User: The target is human Hikeshi (HIKESHI).

Target sequence: MFGCLVAGRLVQTAAQQVAEDKFVFDLPDYESINHVVVFMLGTIPFPEGMGGSVYFSYPDSNGMPVWQLLGFVTNGKPSAIFKISGLKSGEGSQHPFGAMNIVRTPSVAQIGISVELLDSMAQQTPVGNAAVSSVDSFTQFTQKMLDNFYNFASSFAVSQAQMTPSPSEMFIPANVVLKWYENFQRRLAQNPLFW

Starting minibinder: SVEELAEEIRLALEYVQRMYERAKKLLEQGDVEKALRRLQLAYKWAKIALERAQELGLTELIEEAQELIQQIEELMEKIRESQ

In silico complex, binder last:
Amino acid sequence: MFGCLVAGRLVQTAAQQVAEDKFVFDLPDYESINHVVVFMLGTIPFPEGMGGSVYFSYPDSNGMPVWQLLGFVTNGKPSAIFKISGLKSGEGSQHPFGAMNIVRTPSVAQIGISVELLDSMAQQTPVGNAAVSSVDSFTQFTQKMLDNFYNFASSFAVSQAQMTPSPSEMFIPANVVLKWYENFQRRLAQNPLFW
Amino acid sequence: SVEELAEEIRLALEYVQRMYERAKKLLEQGDVEKALRRLQLAYKWAKIALERAQELGLTELIEEAQELIQQIEELMEKIRESQ
Repeated sequence: MFGCLVAGRLVQTAAQQVAEDKFVFDLPDYESINHVVVFMLGTIPFPEGMGGSVYFSYPDSNGMPVWQLLGFVTNGKPSAIFKISGLKSGEGSQHPFGAMNIVRTPSVAQIGISVELLDSMAQQTPVGNAAVSSVDSFTQFTQKMLDNFYNFASSFAVSQAQMTPSPSEMFIPANVVLKWYENFQRRLAQNPLFW
Repeated sequence: SVEELAEEIRLALEYVQRMYERAKKLLEQGDVEKALRRLQLAYKWAKIALERAQELGLTELIEEAQELIQQIEELMEKIRESQ
């Protein structure tokens, strides 16, 4: 279903379900993060006529959550890059997570994905500085993120002799990372706006 | 690999299971509208997961998805009959 990537960190692929239509990823040490990638893993798409509204949340000076709409992911645009460094001092907006009792550590930010009807999403306005605005900028950033992700994740690839199983740890086989990287890179080269 | 695709399908079915259990709890609390909305979304996800499991020939996940779909359908029908 969903993935969340920050440069220099492992990909998160197991979102916490906080409601039937709401999923979160924790972002520890959020003040060091400038950009986040939110994407569909590819096997389980959104139901027809639905998509995902993507929110960023951080604690304010009192430890209260502040939520901001970053933008959207859909079956037609299954990945997006969001700049979050400028948002850490912004005002929150109306959001679907405010009625929920979401438990979190005060120093940890969250990425929230709200599964919604596409018609409902079309009426929402993201905060103005969240999306990467230029195609060339976006393509260049995406290439740098993909290269960094591939190199970083590949450095954690292990042989069978080196495996140390842990129920709480998640692993990404290196061949899946390469396949995803090559396919995404090819699609960007063919159509820089496919995203 | 097939195993990685199976893990994504399994995770989706875990989400559907939680949606189903939450819907049952909402019905016990008398909140029929919220329960039905959860079941309708759970049903859509479960059907997608079943289709993907069938495409990959993942027999255990097919059976899990089919059981969950049947439970959801039965509960939604029970709600409709009580309205």

Advisor: All structures and binding effects here are computed and would need confirming by experiment.

User: In the binder, Tyr15 touches target Met1, Gln17 and Phe23 and hydrogen-bonds to Ala15's backbone, while binder Leu41 meets target Glu20, Asp21 and Met50. Does changing tyrosine 15 to tryptophan and leucine 41 to tyrosine gain binding?

Advisor: No, predicted binding falls sharply. The design finds no reliable placement, perhaps because one or both larger rings crowd the interface.

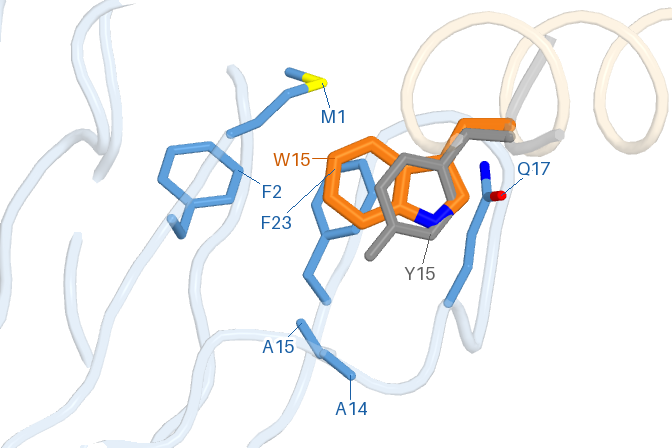
Binder tyrosine 15 (gray) to tryptophan (orange), with target residues including Met1, Gln17 and Phe23 in blue. In every panel, a dashed line is a polar contact in that particular model; the text follows the consensus of the predictions, so the two can differ.

User: On binder helix 1, Met19 touches target Glu20 and Arg22 has no steady partner. Is methionine 19 to isoleucine plus arginine 22 to tyrosine worth synthesizing for tighter binding?

Advisor: Probably not; predicted binding looks unchanged. Both new residues rest against target Glu20, but binder Leu41 leaves it, possibly an even trade.

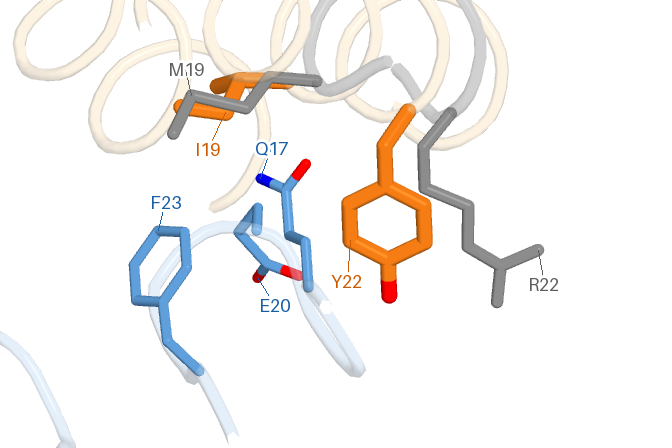
Methionine 19 to isoleucine and arginine 22 to tyrosine, near target Gln17, Glu20 and Phe23.

User: Binder Lys44, on helix 2, lies against target Pro47. Is binding preserved, improved or reduced by lysine 44 to arginine with methionine 19 to isoleucine?

Advisor: Preserved, by prediction. These conservative changes keep their target partners, Pro47 and Glu20, which may explain it. The starting binder remains the parent sequence.

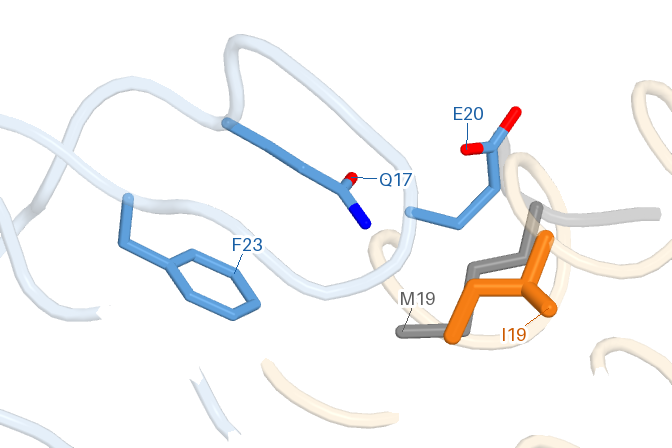
Methionine 19 to isoleucine, beside target Gln17, Glu20 and Phe23.

User: Binder Glu14 has no stable target contact. Does binding survive glutamate 14 to tyrosine with methionine 19 to isoleucine?

Advisor: Yes, and it is predicted to improve, making this the parent sequence. Ile19 still meets target Glu20 and Tyr14 finds no steady partner, so their contacts don't explain the gain.

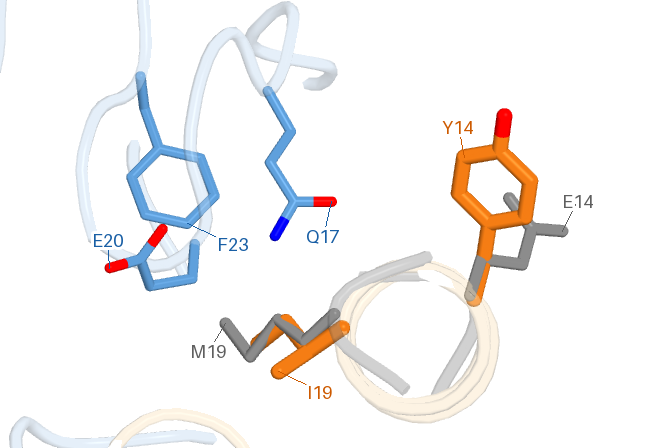
Glutamate 14 to tyrosine and methionine 19 to isoleucine, with target Gln17, Glu20 and Phe23.

User: Neither binder Tyr14 nor Arg37, on helix 2, steadily engages the target. Does tyrosine 14 to glutamate plus arginine 37 to methionine improve on the parent sequence?

Advisor: No, it's a large predicted step backward. Glu14 only grazes target Gln17, and Met37 remains unengaged. Binder Arg18 loses a hydrogen bond to target Gln17's backbone, and Leu41 leaves target Glu20, so the damage may be indirect.

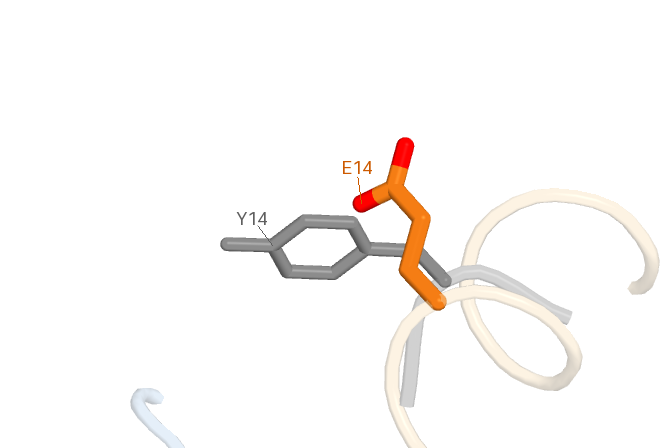
Tyrosine 14 to glutamate, with no target residue close enough to draw.

User: Binder Glu51, on helix 2, also lacks a partner. With glutamate 51 to leucine and tyrosine 14 to glutamate, does the design hold on as well?

Advisor: No, its modelled hold is far weaker. Neither new residue settles against the target. Binder Arg18's hydrogen bond disappears again, which may contribute.

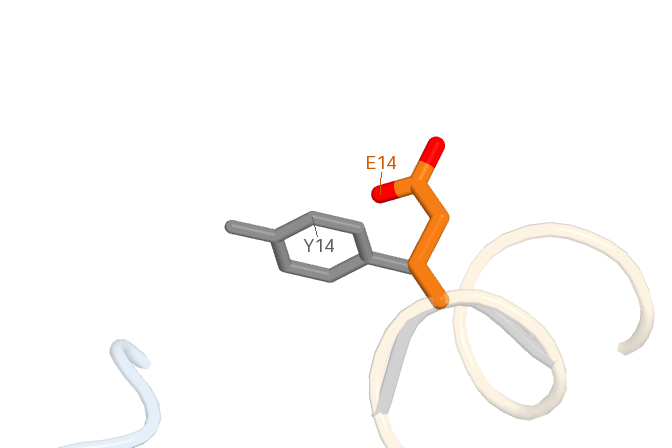
Tyrosine 14 to glutamate, with the old binder overlaid on the new pose.

User: Binder Leu11 touches target Ala14, Arg38 salt-bridges target Glu20, and Arg52 contacts target Thr43 and Ile44, hydrogen-bonding to the former's backbone. Is leucine 11 to arginine, tyrosine 14 to glutamate, arginine 38 to alanine and arginine 52 to glutamine a gain-of-binding combination?

Advisor: Yes, the predicted gain is large, and this becomes the parent sequence. Arg11 adds a hydrogen bond to target Thr13's backbone, which leucine's side chain cannot make. Ala38 and Gln52 keep their packing but drop the polar bonds. No single change can take credit. Binder Arg18's bond vanishes here too, so neither it nor Tyr14 appears essential.

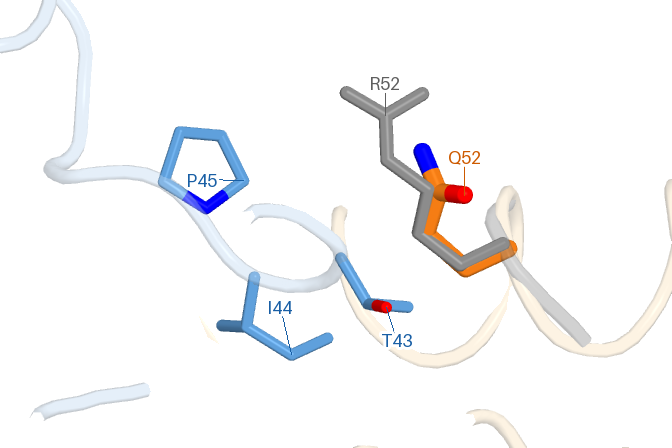
Arginine 52 to glutamine, beside target Thr43, Ile44 and Pro45.

User: Binder Glu14 and Leu26, on helix 1, make no lasting target contact. Is glutamate 14 to arginine plus leucine 26 to arginine worth making for tighter binding?

Advisor: Probably not; computed binding is about level, so the parent sequence stays. Arg14 remains unpartnered, Arg26 salt-bridges target Glu20, and binder Arg22 reaches target Glu20 and Val18's backbone. These added contacts bring no evident net benefit.

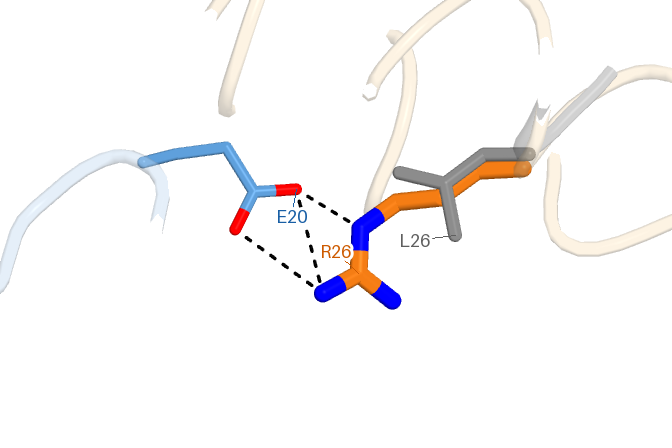
Leucine 26 to arginine, near target Glu20.

User: Binder Ala12 sits against target Met1 and Ile44, and Gln52 against target Thr43 and Ile44. Does alanine 12 to glycine with glutamine 52 to arginine preserve, improve or reduce binding?

Advisor: It slightly reduces predicted binding. Gly12 only brushes its partners, while Arg52 regains the target Thr43 backbone bond but leaves Ile44. Losing alanine's methyl plausibly loosens hydrophobic packing, and glycine also favors helices less.

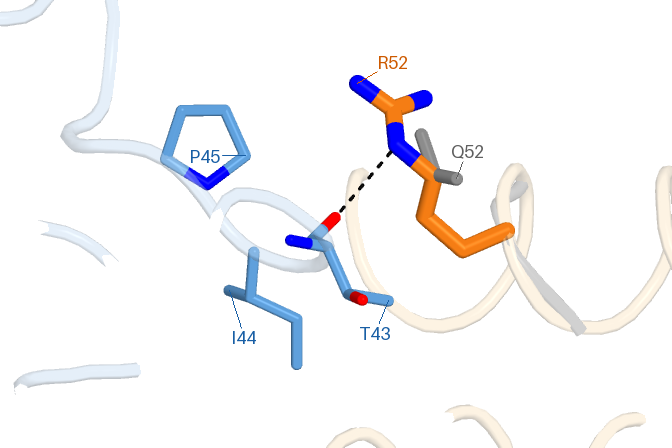
Glutamine 52 to arginine, with target Thr43, Ile44 and Pro45.

User: Binder Ile19 rests against target Glu20. Does binding survive isoleucine 19 to histidine plus glutamine 52 to arginine intact?

Advisor: No, it is expected to weaken greatly, with no dependable bound arrangement. Since other designs dock with Arg52, the likelier culprit is histidine's polar ring, where nonpolar methionine and isoleucine both fit.

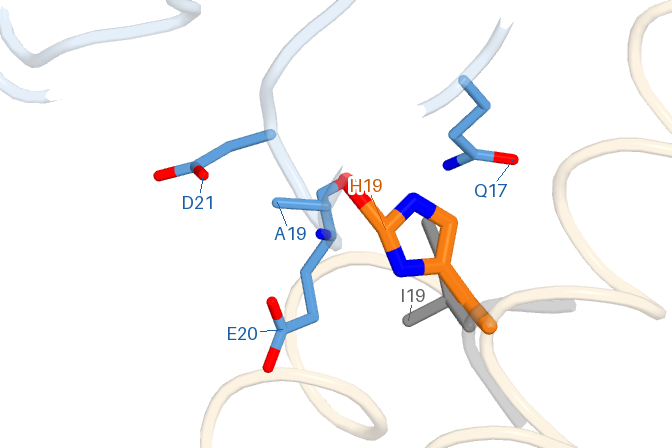
Isoleucine 19 to histidine, near target Gln17, Ala19, Glu20 and Asp21.

User: Binder Tyr15 still lies against target Met1, Gln17 and Phe23, bonding to Ala15. Is tyrosine 15 to tryptophan with glutamine 52 to arginine an improvement?

Advisor: No, it's a major predicted setback. Arg52 bonds to target Thr43, and Trp15 keeps the packing but loses the backbone bond. Binder Trp45 also loses target Phe23 and its bond to Pro45's backbone. Both Trp15 designs fare badly, suggesting this site prefers tyrosine's size and hydroxyl.

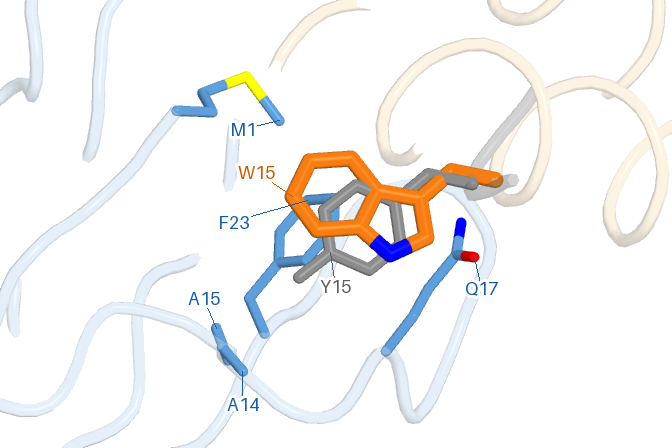
Tyrosine 15 to tryptophan, among target Met1, Ala15, Gln17 and Phe23.

User: Binder Glu4, early in helix 1, lacks a steady partner, like Leu26. After glutamate 4 to tyrosine and leucine 26 to arginine, does the design hold on as well?

Advisor: Yes, and it is predicted to hold better, becoming the parent sequence. Arg26 salt-bridges target Glu20, which binder Arg22 also touches, while Gln52 leaves target Ile44. Charge pairing may help, but the earlier Arg26 design is neutral and Tyr4 has no steady contact, so the explanation is incomplete.

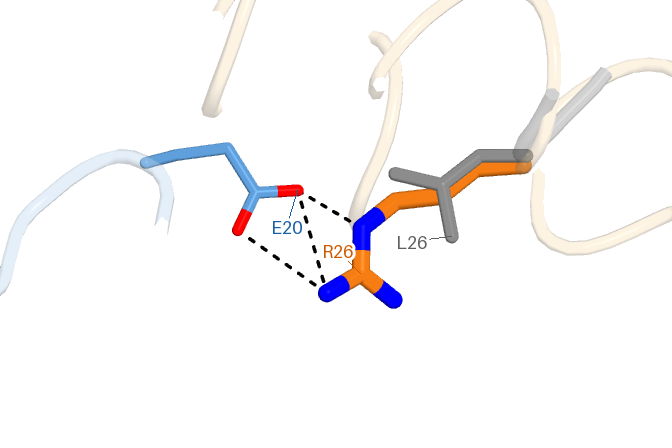
Leucine 26 to arginine, beside target Glu20.

User: Binder Gln52 now touches just target Thr43. Should glutamine 52 to histidine count as gaining binding?

Advisor: No, it loses predicted binding. His52 keeps that contact and adds a hydrogen bond to the same residue's backbone, so the contacts leave the loss unexplained.

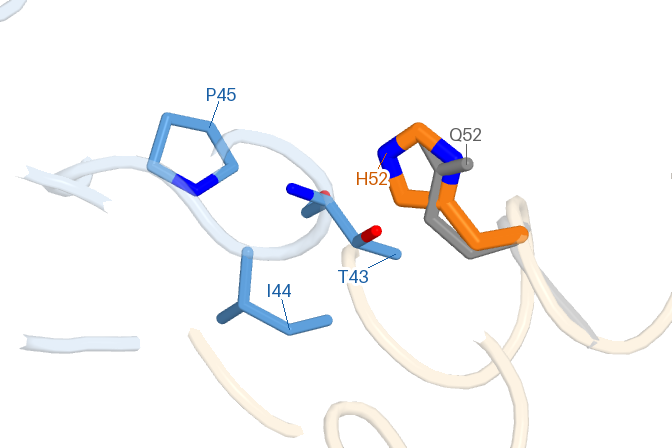
Glutamine 52 to histidine, overlaid near target Thr43, Ile44 and Pro45.

User: Binder Arg18 touches target Gln17, Arg26 pairs with target Glu20, and Ala49 grazes target Ile44. Is arginine 18 to histidine, arginine 26 to lysine and alanine 49 to methionine worth synthesizing?

Advisor: No, it is predicted to bind worse. His18 hydrogen-bonds to target Gln17, and Lys26 keeps the salt bridge. Met49 presses against target Ile44 while binder Ala12 and Ile48 lose it, hinting that the extra bulk displaces them.

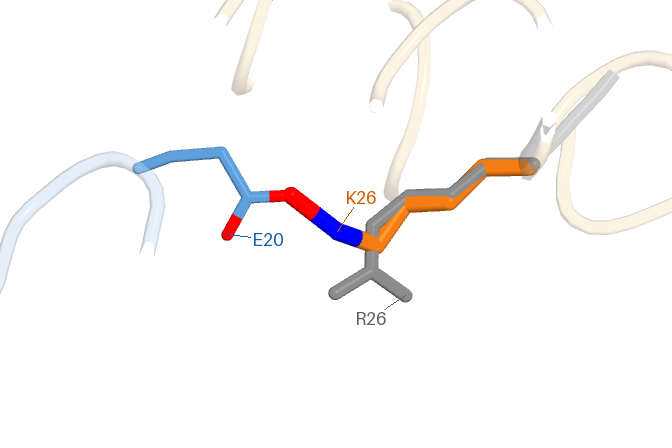
Arginine 26 to lysine, overlaid beside target Glu20.

User: Which design is best overall?

Advisor: The one carrying Tyr4, Arg11, Ile19, Arg26, Ala38 and Gln52 has a confidently modelled interface and far better predicted binding than the start: SVEYLAEEIRRALEYVQRIYERAKKRLEQGDVEKALRALQLAYKWAKIALEQAQELGLTELIEEAQELIQQIEELMEKIRESQ

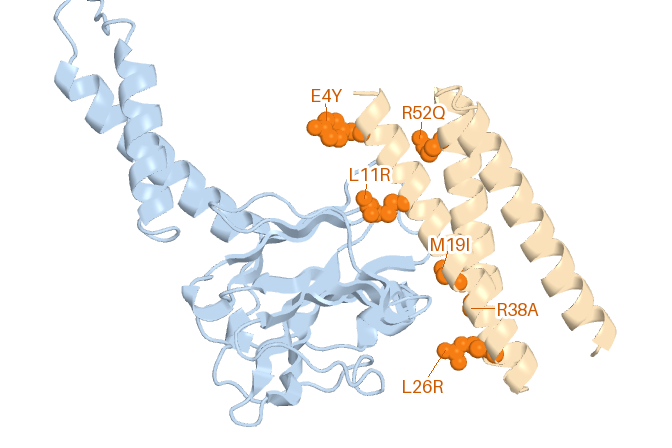
The final complex, with the target pale blue, the binder pale orange and changed side chains as orange spheres.

User: What does this target want from a binder?

Advisor: On helix 1, the predictions favor Tyr15 bonding to the target backbone, Ala12 against target Met1 and Ile44, and a nonpolar residue at 19. Glu8, never varied, hydrogen-bonds to target Met1, Thr43 and Ile44. On helix 2, Leu41, Trp45 and Ile48 cover hydrophobic target residues including Met50, Phe23 and Ile44.

In combination, the predictions also favor binder Arg11 near target Ala14, Arg26 and Ala38 by target Glu20, and Gln52 by target Thr43. They disfavor histidine at binder position 52 and, judging from combined changes, tryptophan at 15, histidine at 19, and possibly glycine at 12 or bulk at 49.